Mutating a minibinder against ribosomal protein uS11

The starting design was a 76-residue helical minibinder that laid its fourth helix across the strands and neighbouring loops of the target, small ribosomal subunit protein uS11. Every structure and binding outcome here was predicted by computer, and none came from an experiment.

Target sequence: MVNRGKVFVQASYNNTIITITDEKGGVLARSSAGSLGFKGPKKATPYASSKVAEAVFEKVKKTGFSEIEVFIKGIGSGRESAVRSLAGQGLNIISIKDITPIPHNGPRPKKVRRV

Starting design: MDYNKAFADIFKDYPEENVKVARKLADEMAEAEDFGEALRLVRRALREARGRERLVDLLEDIYALTEPLEYNHYHQ

Here is the predicted structure of the unmutated complex.
Amino acid sequence: MVNRGKVFVQASYNNTIITITDEKGGVLARSSAGSLGFKGPKKATPYASSKVAEAVFEKVKKTGFSEIEVFIKGIGSGRESAVRSLAGQGLNIISIKDITPIPHNGPRPKKVRRV
Amino acid sequence: MDYNKAFADIFKDYPEENVKVARKLADEMAEAEDFGEALRLVRRALREARGRERLVDLLEDIYALTEPLEYNHYHQ
Repeated sequence: MVNRGKVFVQASYNNTIITITDEKGGVLARSSAGSLGFKGPKKATPYASSKVAEAVFEKVKKTGFSEIEVFIKGIGSGRESAVRSLAGQGLNIISIKDITPIPHNGPRPKKVRRV
Repeated sequence: MDYNKAFADIFKDYPEENVKVARKLADEMAEAEDFGEALRLVRRALREARGRERLVDLLEDIYALTEPLEYNHYHQ
């Protein structure tokens, strides 16, 4: 029943984590290099990232959606491999947005319990 | 927010000894006033888990799942 999904690719130096949600933000599937059993430096490789993308796609392909909005966070080496792998599964990437967090000295939106 | 329910799928991929730690964290997060406090709790747990690779992986998965929830809350 989902026509379009949101894909969050979180590529750190140590790991690649992919979460797929519906348009309302309900989590449909997730996977990570760690959850697939990759260890140490192998978690940050393009190969691991592509396997994560394959695993998460397998979990959602029954839903039948074909369009995704991709939200990328981080600068890890696996971000391009993850996106490329998703496209290779036949998903139509309609947008790619970088949501890497704002610099540490300028948060703006929330209450500030820490102060 | 029911973080234990949100994280249930993640827990299936990790050893029970690590899952026990994550469940206690999820209970603490449920008492947090907002997503920022919840994420700060996860970040603290990550610092305490340094050197324990499988626990760090689990906590990173939790962090990564919690961030989309925060993003969608603020950006619809």

The early part of helix 4 made mostly polar contacts. Binder E53 and D57 formed salt bridges with target K43, E60 hydrogen-bonded to target N15, and D61 engaged target R30 and S32. Further along, binder A64 sat against target I17, E67 reached target Q10 and K73, and P68 and Y71 covered target F8. From the side, helix 1 and the following loop brought binder D9, I10, D13 and Y14 to the patch around target R30 and S35.

Each trial mutated the baseline, meaning the best design up to that point. Mutations always refer to the binder.

1. Y14S with Y71T caused a large decrease in predicted affinity. Binder Y14 had rested on target S35 and hydrogen-bonded to its backbone, while binder Y71 had lain against target F8 and F71. The variant could not be placed reliably, so its new contacts are unknown. Shrinking aromatic residues at both ends of the interface plausibly removed too much contact surface.

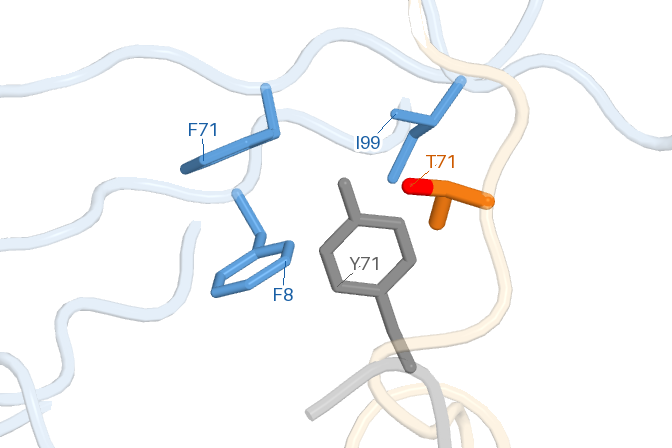
Y71T near target F8, F71 and I99, with the variant laid onto the earlier pose, the old side chain gray, the new one orange and target residues blue. Dashes in these pictures mark polar contacts in a single prediction; the discussion ignores those that don't recur across predictions.

2. The Y63L and A64E variant was predicted to bind worse. On helix 4, Y63 had only grazed target K73, whereas A64 had touched target I17 and hydrogen-bonded through its backbone to target Q10. Again no trustworthy pose emerged, so a poor fit of glutamate in the alanine's space is only a guess.

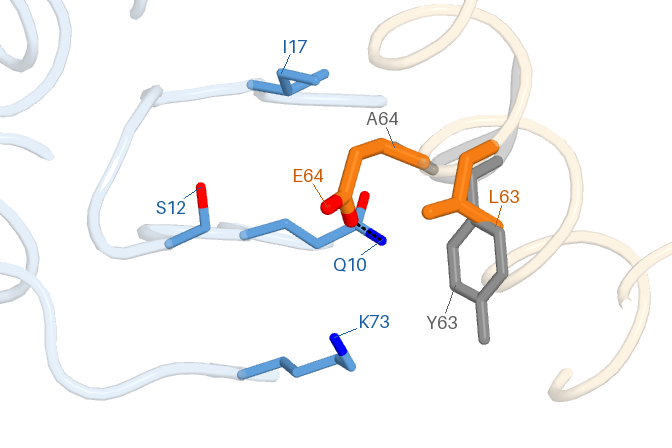
A64E and Y63L with target Q10, S12, I17 and K73.

3. P68V and Y74F together increased predicted affinity greatly. Binder V68 kept the proline's contact with target F8 and added target T19, and the pose shifted. Position 74 had no lasting target contact before or after. Valine offers a branched hydrophobic surface and restores the backbone NH that proline lacks in a helix, making it the likelier cause, though it was not tested alone. Both mutations entered the baseline.

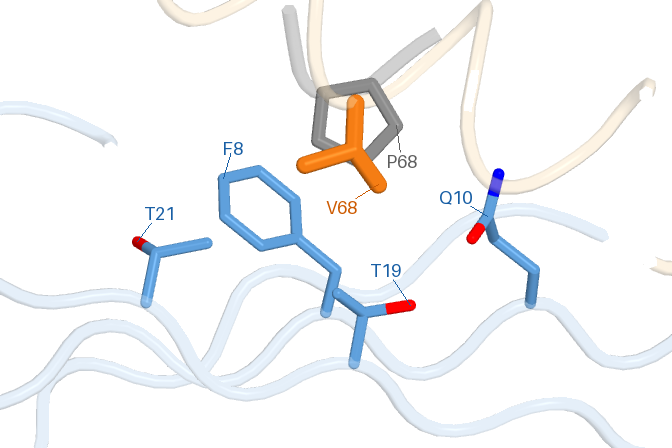
P68V among target F8, Q10, T19 and T21.

4. For E53Y plus A64H, the predicted effect was negative. Binder E53 had lain along target K39, hydrogen-bonded to the backbone of target G40 and paired with target K43; tyrosine kept none of this. Binder H64 touched target F8 and I17 and hydrogen-bonded to target Q10 and T19, but binder E67 lost its own bond to that glutamine. The histidine's extra contacts evidently did not cover the losses.

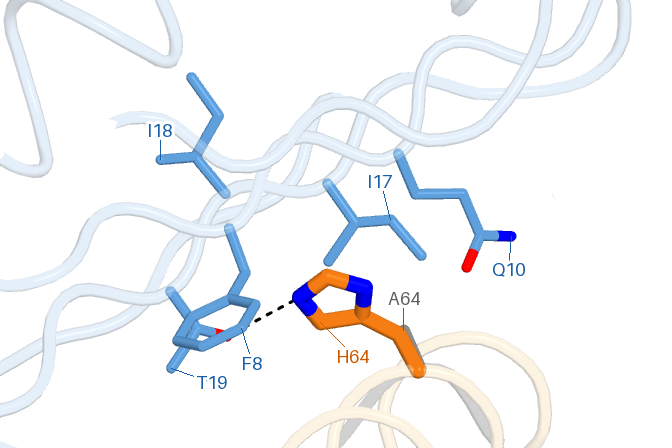
A64H beside target F8, Q10, I17 and T19.

5. Combining E60N with V68W lowered predicted affinity sharply. The shorter binder N60 lost the hydrogen bond to target N15 and merely brushed target I17. Binder W68 spread over target K6, F8, T21 and F71, while binder Y71 and N72 both came off target F8. The tryptophan may have gained its surface by crowding out its neighbours.

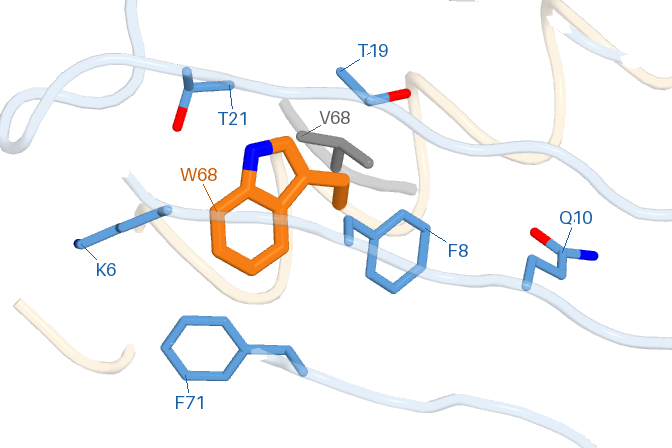
V68W with target K6, F8, T19, T21 and F71.

6. With Y14S and E53R, the design was predicted to bind worse. Serine in the binder loop no longer reached target S35, and R53 put a positive charge near target K39, where glutamate had suited the lysine-rich surroundings. Binder E60 picked up a salt bridge to target K43, but binder D57 lost contact with target G34. Both repulsion and the missing ring probably contributed.

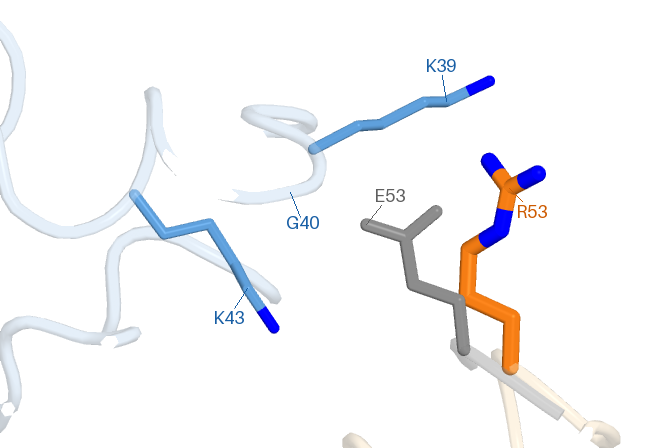
E53R near target K39, G40 and K43.

7. E53Q and A64S decreased predicted affinity. Binder S64 preserved the alanine's contacts and added a side-chain hydrogen bond to target Q10. Binder Q53 made only glancing contact with target K43, which again paired with binder E60. Since glutamine is about the size of glutamate, the lost contacts suggest that position 53 depended on its charge, although a cost from the serine cannot be excluded.

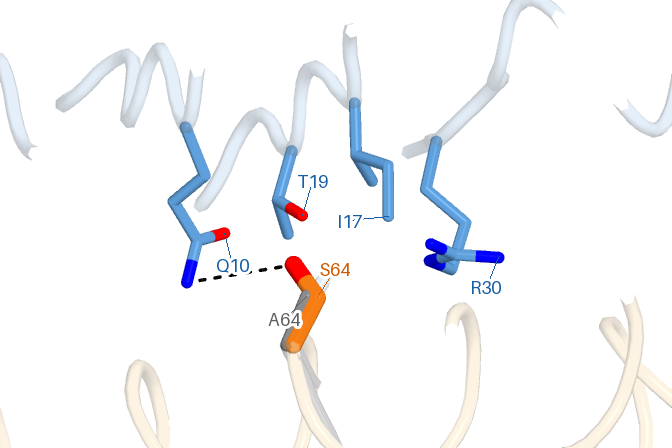
A64S with target Q10, I17, T19 and R30.

8. Pairing Y14Q with Y71L had a negative predicted effect. Binder Q14 did not maintain the contact with target S35. In this baseline, binder Y71 spanned target F8, F71 and I99, of which leucine reached only F8. Binder E53, D57 and N72 also lost some packing. Leucine is hydrophobic, but it seemed to lack the ring's reach across this patch.

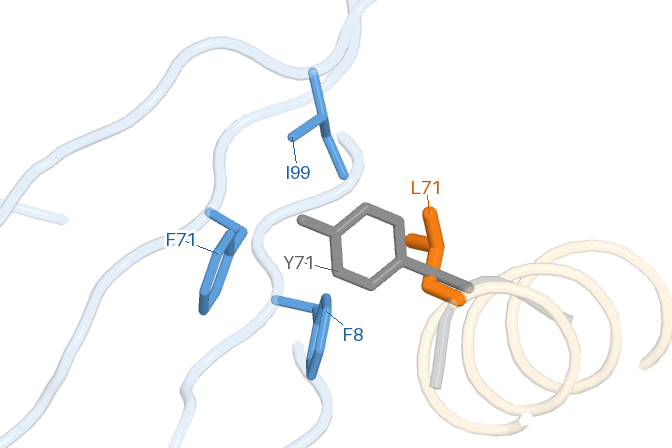
Y71L facing target F8, F71 and I99.

9. D57L together with Y71L was predicted to bind far worse. Binder L57 touched target N14, N15, G34 and K43 but could not form the salt bridge, and L71 again reached only target F8. The pose moved, bringing binder Y3 onto target G25 and V27, while binder E60 lost its bond to target N15. As the previous trial shared Y71L, D57L appeared more costly than Y14Q, perhaps because it left a nonpolar group among polar partners.

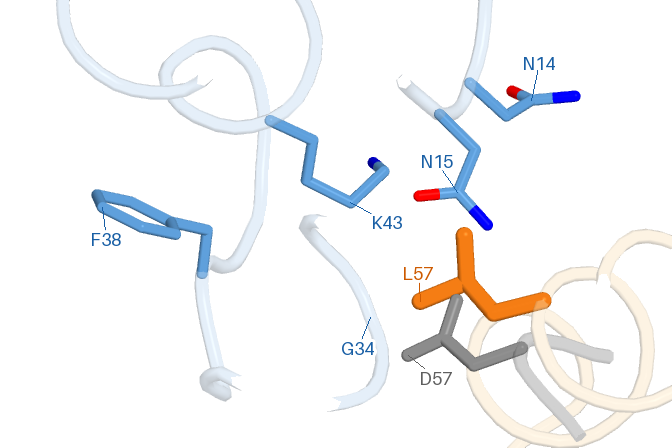
D57L among target N14, N15, G34, F38 and K43.

10. After L58A and E60Q, predicted affinity increased. Binder Q60 hydrogen-bonded to target N14 as well as N15, plausibly because an amide can both donate and accept. Position 58, also on helix 4, made no persistent target contact either way. Elsewhere, binder D13 gained a salt bridge to target R30, Y14 reached target G34, and E67 reached target I102. L58A could have helped indirectly, so the credit belongs to the pair, and both were carried into the baseline.

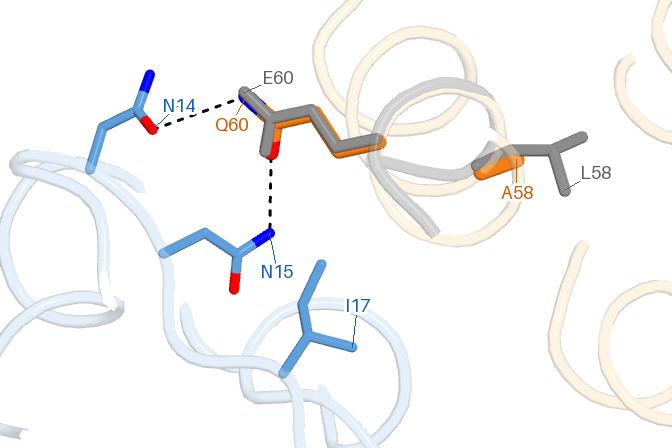
E60Q and L58A with target N14, N15 and I17.

11. The predicted effect of E53Q with E67R was negative. Binder Q53 once more only skimmed target K43. Binder R67 still lay against target K73, but a salt bridge had become a meeting of like charges, and the contacts with target Q10 and I102 were gone. Each mutation took an acidic partner from a target lysine, which probably explains the result.

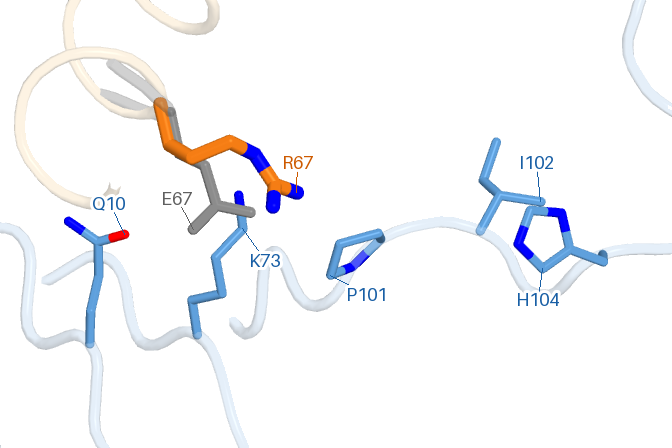
E67R near target Q10, K73, I102 and H104.

12. L39M and E53G gave a design predicted to bind worse. L39, on binder helix 3, had leaned on target H104, and methionine did not hold that contact. Glycine gave up all of binder E53's interactions with target K39, G40 and K43, and may also have loosened the helix. Binder Q60 lost its bond to target N14 as well.

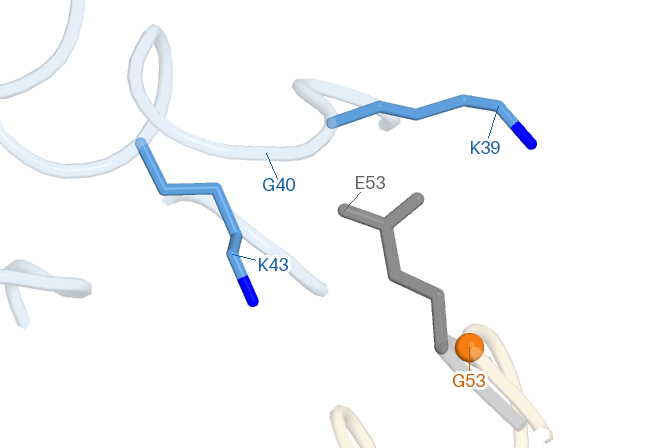
E53G beside target K39, G40 and K43.

13. Introducing D61W and E70L produced a steep decrease in predicted affinity. Binder W61 lay over target I17, T19 and R30, without the aspartate's salt bridge to target R30 or hydrogen bond to target S32. Binder L70 touched target I102 and H104 but lost the glutamate's bond to the latter's backbone. Binder D13 and Y14 also lost contacts at target G34 and S35, suggesting that the bulky ring disturbed the adjoining patch.

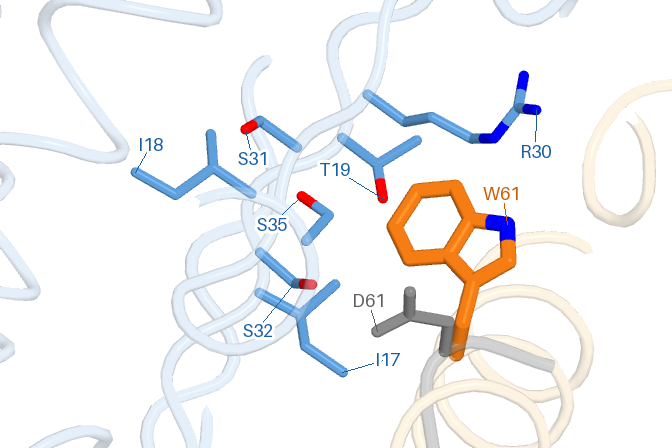
D61W with target I17, T19, R30, S32 and S35.

14. E33N with V68T left predicted affinity about the same. Binder loop position 33 had no regular contact with the target in either form. Threonine, shaped much like valine, kept the packing against target F8 and T19 and added a hydrogen bond to target Q10. Meanwhile binder L39 came off target H104, and binder E67 off target I102. Gains and losses may have cancelled, and neither mutation was kept.

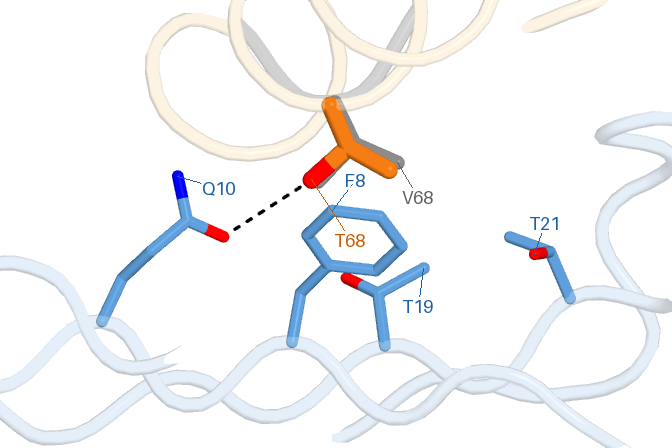
V68T among target F8, Q10, T19 and T21.

15. L39F plus E70D decreased predicted affinity. Binder L39 and E70 had both contacted target H104, and neither replacement stayed in touch with the target. Aspartate keeps the charge but is a methylene shorter, so reach probably mattered for the hydrogen bond to the target backbone.

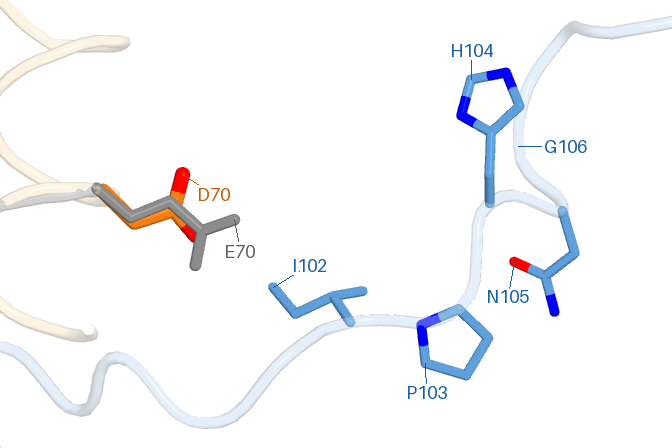
E70D alongside target I102, P103, H104 and N105.

16. The variant carrying A64E and Q76H was predicted to bind worse. Binder E64 formed a salt bridge with target K73, but the hydrogen bonds to target Q10 from its own backbone and from binder E67 disappeared. At the binder's C-terminus, Q76 had brushed target K24, and H76 made similarly faint contact with target K6 and K24. Disruption around target Q10 is the more plausible cause.

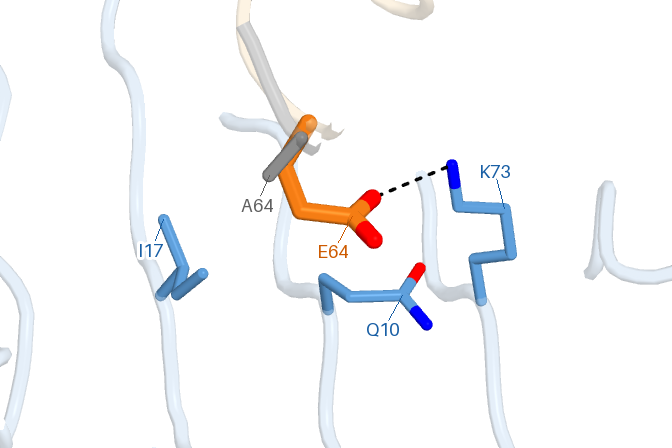
A64E with target Q10, I17 and K73.

17. A64E combined with Y71E had a strongly negative predicted effect. Binder E64 again gained the salt bridge to target K73 while the bonds to target Q10 were lost. Binder E71 retained contact with target F8 but not with target F71 or I99. The larger drop than in the previous trial points to Y71E, presumably because a carboxylate covers a hydrophobic patch poorly.

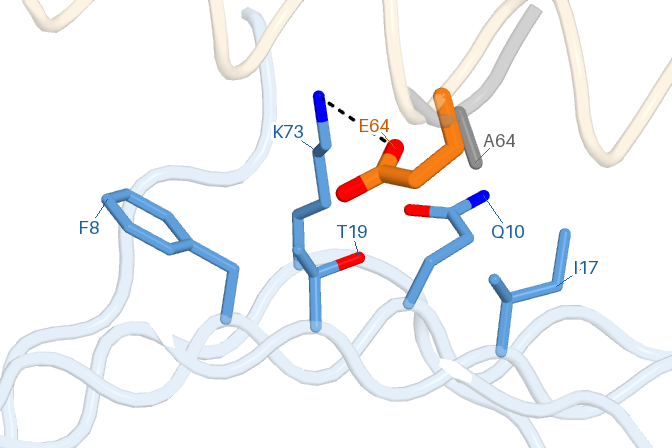
A64E amid target F8, Q10, I17, T19 and K73.

The best design overall was the baseline from trial 10, carrying L58A, E60Q, P68V and Y74F. It was predicted to bind far better than the start, and its interface was modelled with confidence.

Final design: MDYNKAFADIFKDYPEENVKVARKLADEMAEAEDFGEALRLVRRALREARGRERLVDALQDIYALTEVLEYNHFHQ

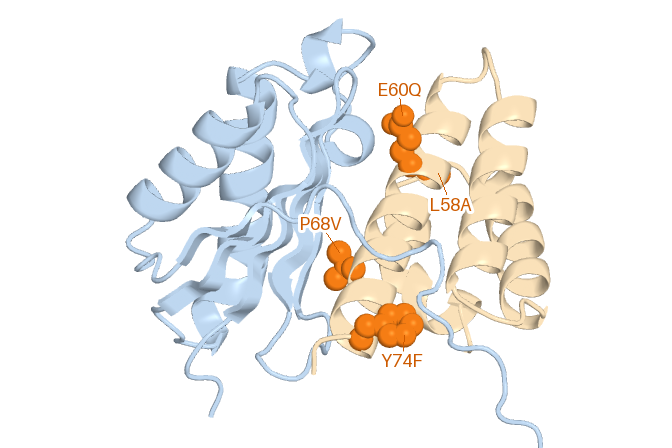
The whole final complex, with the target pale blue, the binder pale orange and side chains that differ from the start as orange spheres.

For this target, the predictions favored a helix with acidic side chains facing the basic ones: binder E53 and D57 at target K43, D61 at target R30, and E67 at target K73. They also favored glutamine at binder position 60 for target N14 and N15, and binder L39 and a full-length E70 beside target H104. Around target F8, the preference was for a compact branched residue at binder 68, valine or apparently threonine, and a broad tyrosine at 71. Alanine remained the preferred fit at binder 64, against target Q10 and I17, as did tyrosine at binder 14, against target S35.

The predictions disfavored neutralizing or reversing the salt-bridging acids, shrinking those tyrosines, and putting bulky residues at binder 61, 64 or 68, where new contacts came with the loss of established ones. Because mutations always came in pairs, these preferences for single positions remain inferences.